Designing a minibinder against a nuclear transport factor 2 family protein

A tyrosine on one of the target's helices sat at the center of this site, offering both a ring to pack against and a hydroxyl for hydrogen bonding. The target was a nuclear transport factor 2 family protein from Alphaproteobacteria, and the binder was a helical miniprotein of 93 residues. All structures, and all judgments of whether a mutation raised, lowered or preserved binding, were computed rather than measured.

Target sequence: MSNTDPLPALTTLLRNSLGDLLDPADSFPEMCAEDVVFEAPYAPAGSNFLKGRTAVADYLPVVREHYDIQELVETALYRTTDPEVVILEFETRNSTGRKTGLPYDQRYINVIRVRNGKIVDYRDYWNPVVALSAVGGTDGMPDAVKGRTA

Starting binder: SWKEDRDRLRKRRPGMTDPQRDANIDAMTAVLAYAKARRKHEDAGGKDPKTKAEVDAAKAKARTALEAWVKVNPKFSDLSFKELVLQFLISFF

The two are predicted to dock like this:
């Protein structure tokens, strides 16, 4: 009844991987500071930013609308010389493009800064070709973007 | 010049130029507000005039922000509003 989390696989992953670095939280937006900056440097339109917890929360239903992410599995965790910064490698399992049913086999590297139990910066590296393929390859993209990838 | 290129590399900045980054944040914010308004309208049954007015207002703001974004990203000038909205919505994860 209390589960309104659009992306519970991420919530579970980050609880387990970040552990005591985070205050208790029931969702990814709750793990974020109010003024968090979320960046996707390899987004198809170039580097994109979500500024603020509200923007993060507003975006997660969009992820659910395009992808059925069943599991996210840690493949590596690196504690850096900056105690606020960790690097987390992880990947999807049993996941698909929601509208296509095509596989979504994505691998991620995230650079995460945590301060006072909250995520303040989140840099989200992933393969945009894998993401585009899951939503229908070039058929799911505007003609102008298809010409750019040729 | 190579000196400008070297100085730029030494002063690494994540992301794009400052005007492109500002326009990107504004466009992303407006597109998300539009997506949220559409979802609220659909959840209300798709016929509520109050939520329809919210969709129309959010759509207008998204159009303005995307036009400003295209001005600093002109290689995307051929994309329709609908195509730009989709491209922004698939930008994370």
């Amino acid at each position: 009844m209390s589960n309104t989390d659009p992306l519970p696989a991420l919530t579970t992953l980050l609880r387990n991987s970040l552990g005591d670095l985070l205050d208790p939280a029931d969702s990814f937006p709750e793990m974020c500071a109010e003024d968090v900056v979320f960046e996707a440097p390899y987004a198809p339109a170039g580097s994109n930013f979500l500024k603020g917890r509200t923007a993060v929360a507003d975006y997660l239903p969009v992820v659910r609308e395009h992808y059925d992410i069943q599991e996210l599995v840690e493949t590596a965790l690196y504690r850096t010389t900056d105690p606020e910064v960790v690097i987390l490698e992880f990947e999807t399992r049993n996941s698909t493009g929601r509208k296509t049913g095509l596989p979504y086999d994505q691998r991620y590297i995230n650079v995460i800064r945590v301060r006072n139990g909250k995520i303040v910066d989140y840099r989200d590296y992933w393969n945009p070709v894998v993401a585009l393929s899951a939503v229908g390859g070039t058929d799911g993209m505007p003609d102008a973007v298809k010409g750019r990838t040729a | 010049s190579w000196k400008e290129d070297r100085d730029r590399l030494r002063k690494r900045r994540p992301g794009m130029t400052d005007p492109q980054r500002d326009a990107n944040i504004d466009a992303m914010t407006a597109v998300l507000a539009y997506a949220k308004a559409r979802r609220k309208h659909e959840d209300a049954g798709g016929k509520d005039p109050k939520t329809k007015a919210e969709v129309d207002a959010a759509k207008a703001k998204a159009r303005t922000a995307l036009e400003a974004w295209v001005k600093v990203n002109p290689k995307f000038s051929d994309l329709s509003f609908k195509e730009l909205v989709l491209q922004f919505l698939i930008s994370f994860f």

That tyrosine was target Y59. The binder's second helix lay against it and target F49, while the binder's terminal F92 and F93 reached into a largely hydrophobic pocket beside it. Each candidate was made from the best design so far and compared with it.

The first candidate carried F76W, in a binder loop, and its predicted affinity hardly moved. The phenylalanine had rested on target A45 and R148. The tryptophan kept only A45, while binder M16 picked up target F49. The larger ring apparently found nothing more to grip, and the mutation was left behind.

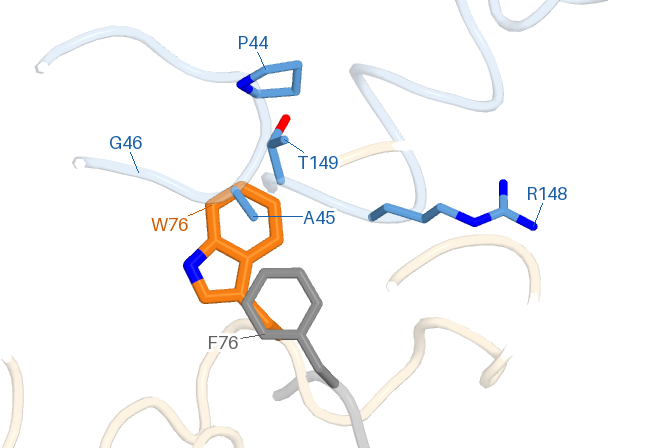
F76W near target P44, A45 and R148, with the old side chain gray, the new one orange and target residues blue. Here and below, any dashes link polar atoms that lie close in one sampled model; the discussion ignores those that don't recur across predictions.

For M28N, in the binder's second helix, the binding outlook was likely neutral. Methionine had leaned on target Y59, whereas asparagine hydrogen-bonded to target N48 and the backbone of F49. The binder's first helix also gained contacts with target E39, K51 and D121. The polar bonds may simply have repaid the lost hydrophobic packing, and the starting design stayed.

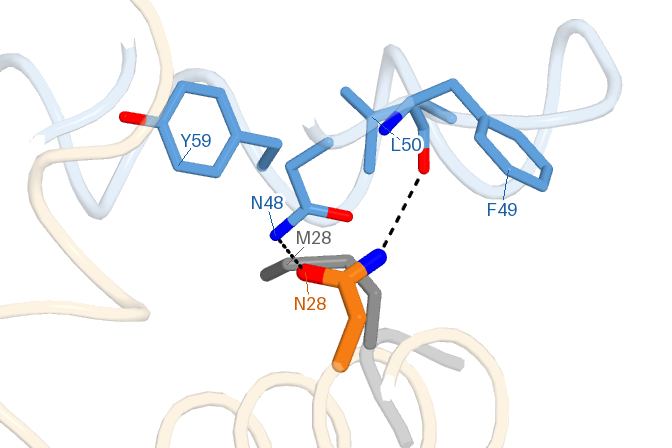
M28N among target N48, F49, L50 and Y59.

The next mutation, L86V in the fourth helix, was predicted to be neutral for binding. Leucine had only grazed target H66, and the shorter valine made no lasting contact. Some packing shifted elsewhere, but this side chain seemed to have had little to lose. Valine was not kept.

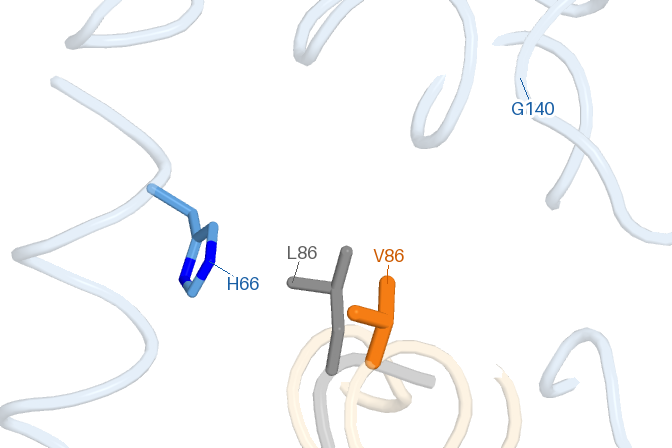
L86V with target H66 and G140.

Combining E83W in the fourth helix with F92L and F93K at the terminus gave what was predicted to be a far poorer binder, with no reliable bound arrangement. Binder E83 had made no steady contact, but F92 had nestled among target F38, F49, L50 and Y59, and F93 against target L7, L10 and V63. Shrinking one ring to leucine and replacing the other with a charge plausibly spoiled the pocket's packing, although no mutation was tested alone. All were dropped.

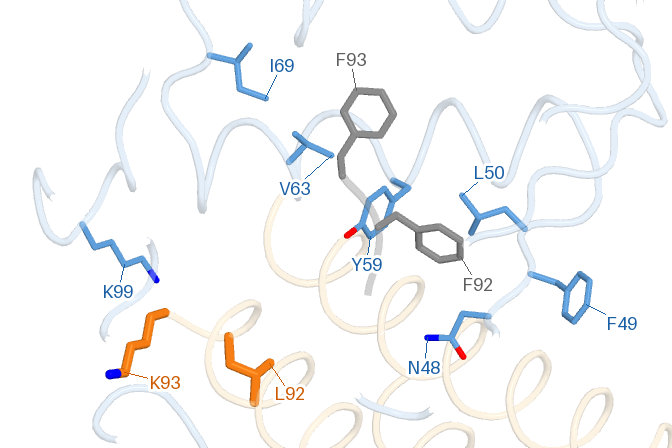
F92L and F93K laid onto the earlier design's pose, with target F49, L50, Y59 and V63.

For L89I and S91Q, at and just beyond the end of the fourth helix, the computed call was no real difference. Isoleucine preserved the packing on target V62 and H66 and the backbone hydrogen bond to Y59. Glutamine, like serine, bonded to target N48, and it added contacts with A43 and Y59, while binder I90 lost target H66. Both mutations conserved the local chemistry, which may explain the tie. Neither was adopted.

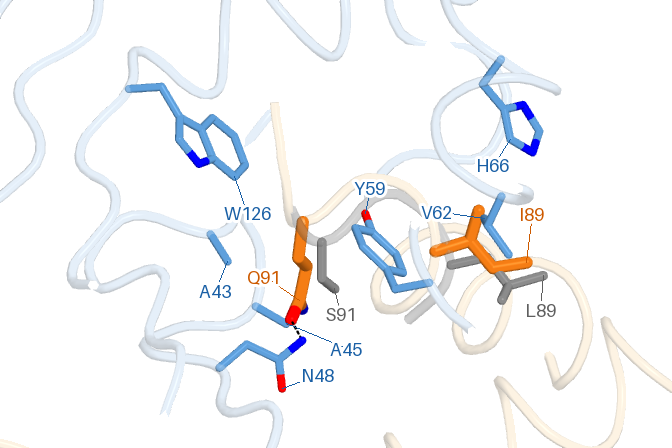
L89I and S91Q beside target A43, N48, Y59, V62 and H66.

The candidate with R21L in the second helix and S91R and F92Y in the tail showed a large loss in predicted affinity and could not be placed with confidence. Binder R21 had lain on target F49, S91 had bonded to target N48, and F92 had occupied the pocket. A bulky charge at 91 or a buried hydroxyl at 92 could each have been costly, but their effects could not be separated from one another or from R21L. The starting design remained.

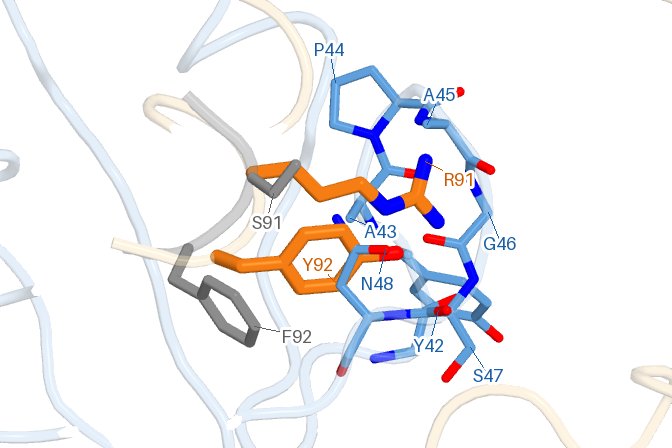
S91R and F92Y laid onto the earlier design's pose, along the target stretch from P41 to N48.

Under R21A and S91K, predicted affinity moved downward, and the binding geometry was again uncertain. Alanine lacked the long side chain that had covered target F49, and lysine put a positive charge where a small serine had met target N48. Since glutamine had been tolerated at 91, charge seemed a likelier problem there than length alone, though R21A may have contributed. The pair was discarded.

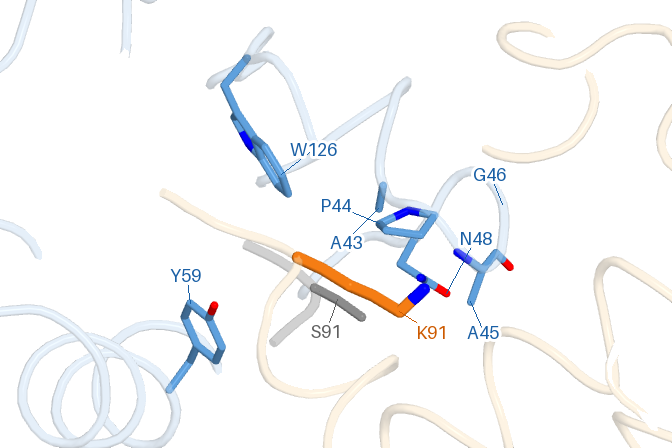
S91K with target A43, P44, N48, Y59 and W126.

With R39M, in the second helix, the predicted outlook for binding was unchanged. Methionine kept the arginine's packing on target P61 but gave up its salt bridge to E65, and binder M16 gained target F49. Salt bridges that compete with water often contribute little, and this may have been such a case. Arginine stayed.

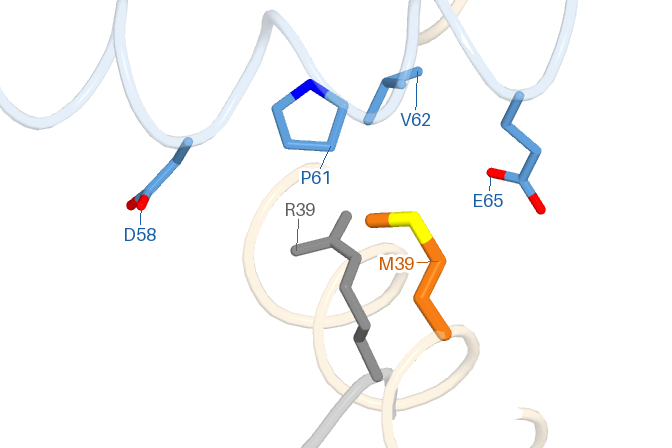
R39M facing target D58, P61, V62 and E65.

Another candidate joined R39Q to E83I and Q87D in the fourth helix. The computed verdict was strongly destabilizing for binding, and no dependable complex emerged. The salt bridge from binder R39 had already looked dispensable, E83 had no steady partner, and Q87 had only brushed target P44, A45 and V145. Aspartate might have been unwelcome beside those nonpolar residues, but the contacts did not explain so large a loss. None was retained.

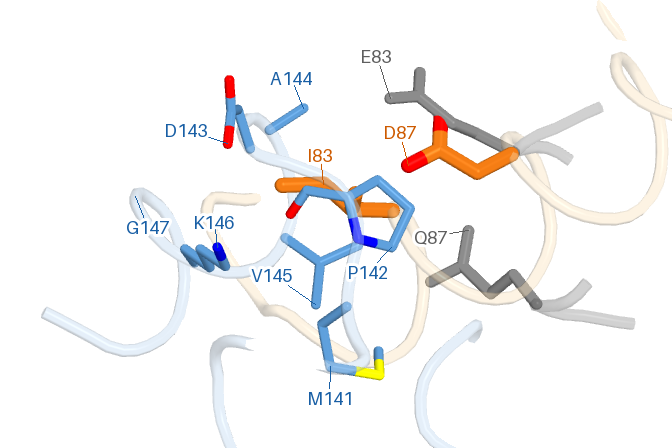
E83I and Q87D laid onto the earlier design's pose, beside the target stretch from M141 to G147.

K36Y in the second helix together with I90N in the fourth was expected to bind far more poorly than the best design so far, and its position on the target was unresolved. Binder K36 had formed a salt bridge with target D58, and I90 had packed against target H66 and L132. Losing the charge pair, placing an amide against a hydrophobic patch, or both could have been responsible. Both mutations were set aside.

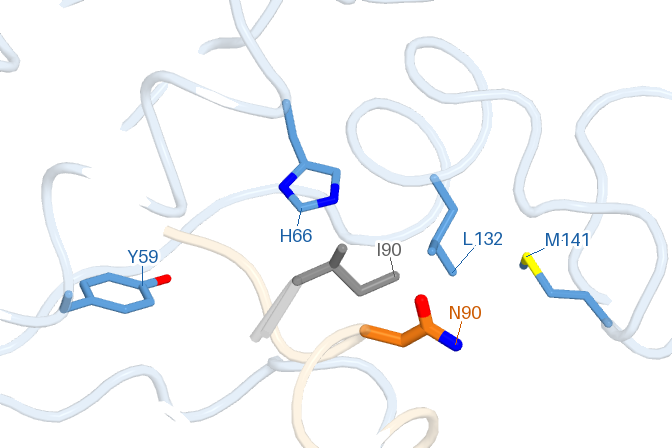
I90N with target Y59, H66, L132 and M141.

For R13N, in the loop after the binder's first helix, the prediction was better binding. Arginine had made no steady contact, whereas the shorter asparagine hydrogen-bonded to target E39. In the first helix, binder W2 and D5 now met target K51 and V37, respectively, and binder R8 formed a salt bridge with target D121. Similar helix contacts had appeared with M28N without a gain, so the asparagine's own fit against the target strand probably mattered. This candidate became the best design so far.

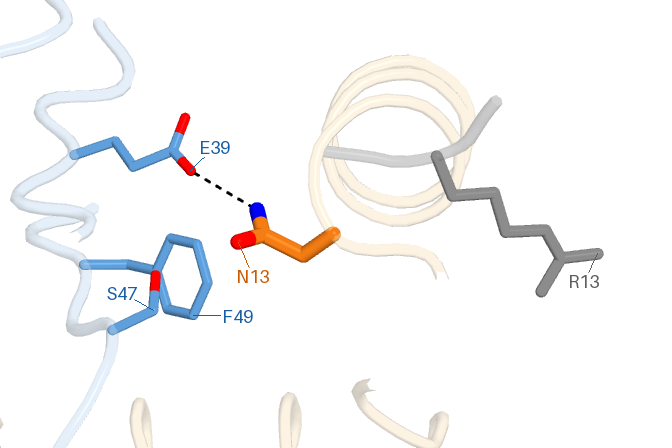
R13N near target E39, S47 and F49, with the old binder laid onto the new pose.

On that background, F92V with F93H brought a large loss in modelled affinity and left no trustworthy pose. Binder F92 had filled the space around target F38, L50 and Y59, and F93 had packed against target L10, V63 and Y108. Valine offered much less bulk, and histidine a smaller, more polar ring. The result suggested that the pocket needed large hydrophobic rings, without showing which position mattered more. The phenylalanines stayed.

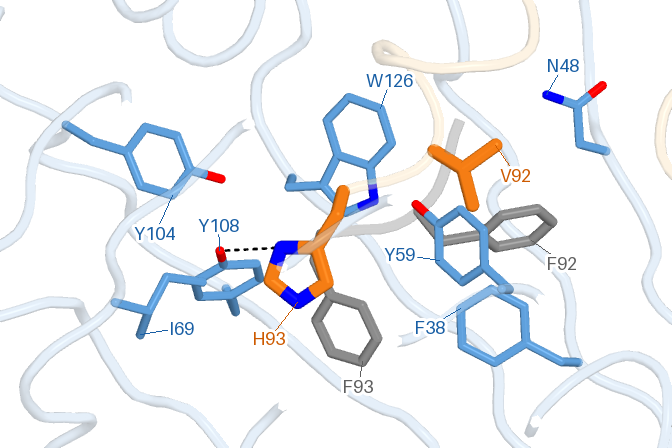
F92V and F93H among target F38, Y59, Y104, Y108 and W126.

Under M16S, in the loop before the second helix, predicted affinity fell. Methionine had covered target S47 and F49, and serine held on to neither. The contacts of binder W2, D5 and R8 disappeared as well, suggesting that methionine both shielded the target's ring and helped position the first helix. M16 was retained.

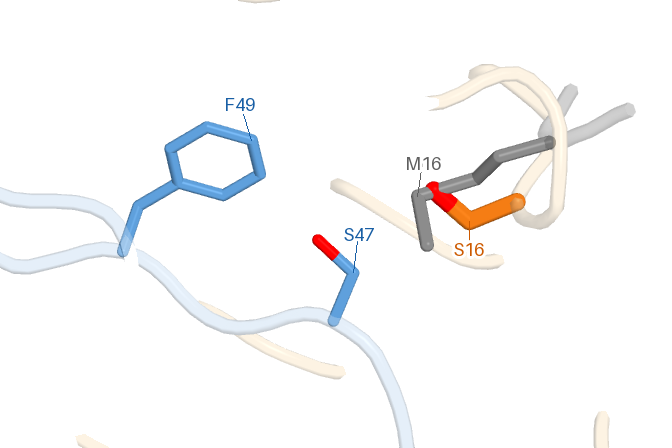
M16S beside target S47 and F49.

When M28N was combined with L86F and I90L in the fourth helix, the predicted binding outlook was positive. Binder N28 gave up methionine's contact with target Y59, kept L50, and hydrogen-bonded to N48 and the backbone of F49. Binder F86 reached target G140, where leucine had merely skimmed H66. Binder L90 kept target H66 but lost P44, L132 and V135. Elsewhere, binder N24 shifted its hydrogen bond from the backbone of target S47 to that of F49, and binder N13 lost its bond to target E39. M28N had been neutral on the starting design, so the longer reach of F86 was a plausible contributor, but the gain belonged to the combination. All three were carried forward.

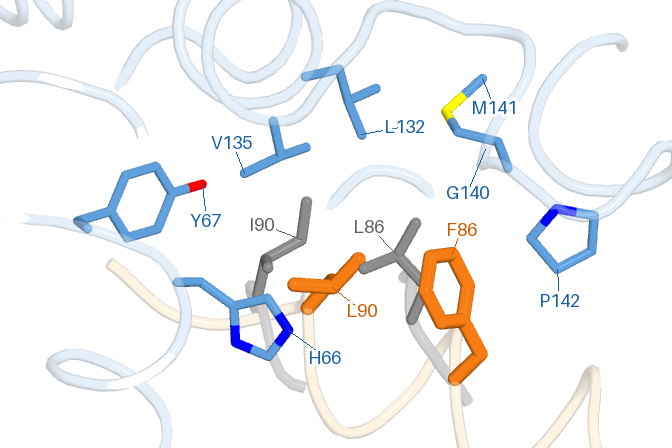
L86F and I90L with target H66, L132, V135, G140 and M141.

R21I in the second helix, paired with the reversion L90I, was predicted to be stabilizing for binding. Binder I21 lay on target F49 as arginine had, now with a wholly hydrophobic side chain. Binder I90 traded steady packing on target H66 for light touches across P44, Y59, H66, W126 and L132. Binder N13 regained its bond to target E39 and binder F86 met target M141, while binder F93 lost its packing on target Y59. A better hydrophobic fit at either mutated position could have explained the gain, and both mutations were kept.

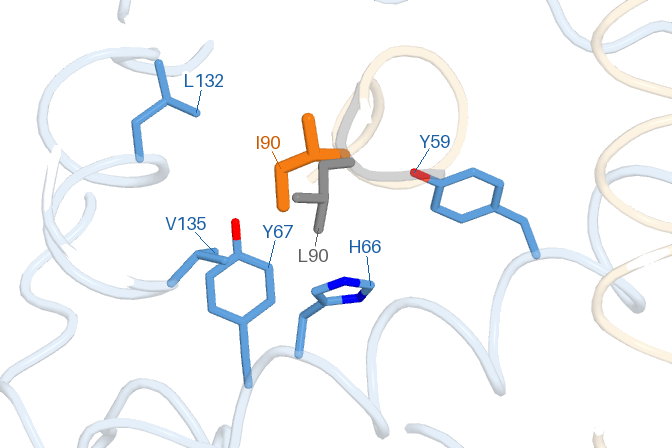
L90I among target Y59, H66, Y67, L132 and V135.

That candidate was the best overall. It differed from the start by R13N, R21I, M28N and L86F, and was predicted to bind far better, with a confidently modelled interface.

Final binder: SWKEDRDRLRKRNPGMTDPQIDANIDANTAVLAYAKARRKHEDAGGKDPKTKAEVDAAKAKARTALEAWVKVNPKFSDLSFKELVFQFLISFF

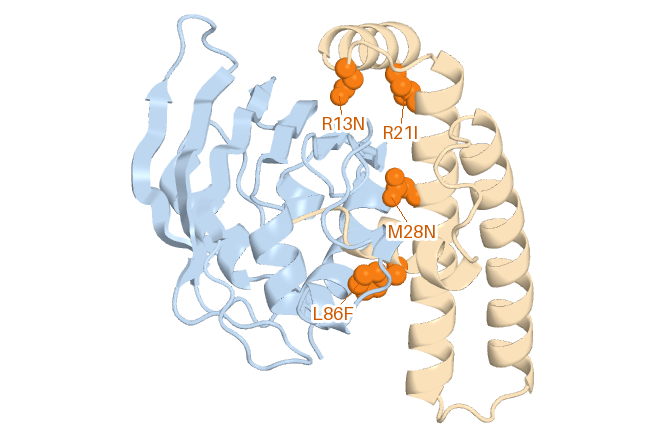
The whole final complex, with the target pale blue, the binder pale orange and the side chains that differ from the start as orange spheres.

Above all, the predictions favored phenylalanines at binder positions 92 and 93, filling the pocket lined by target L10, F38, Y59 and V63, with an uncharged polar residue at 91 bonding to target N48. Around target F49 they favored hydrophobic cover from binder M16 and I21, with binder asparagines at 13, 24 and 28 supplying hydrogen bonds to target E39, N48 and the F49 backbone. The best design also had an aromatic ring at binder 86 and an aliphatic side chain at 90, although only R13N was shown to help on its own. Binder positions 39 and 76 tolerated the single mutations tried. The predictions disfavored serine at 16 and, on the evidence of combined mutations only, smaller or more polar residues at 92 and 93, a positive charge at 91, and sets that included aspartate at 87 or asparagine at 90.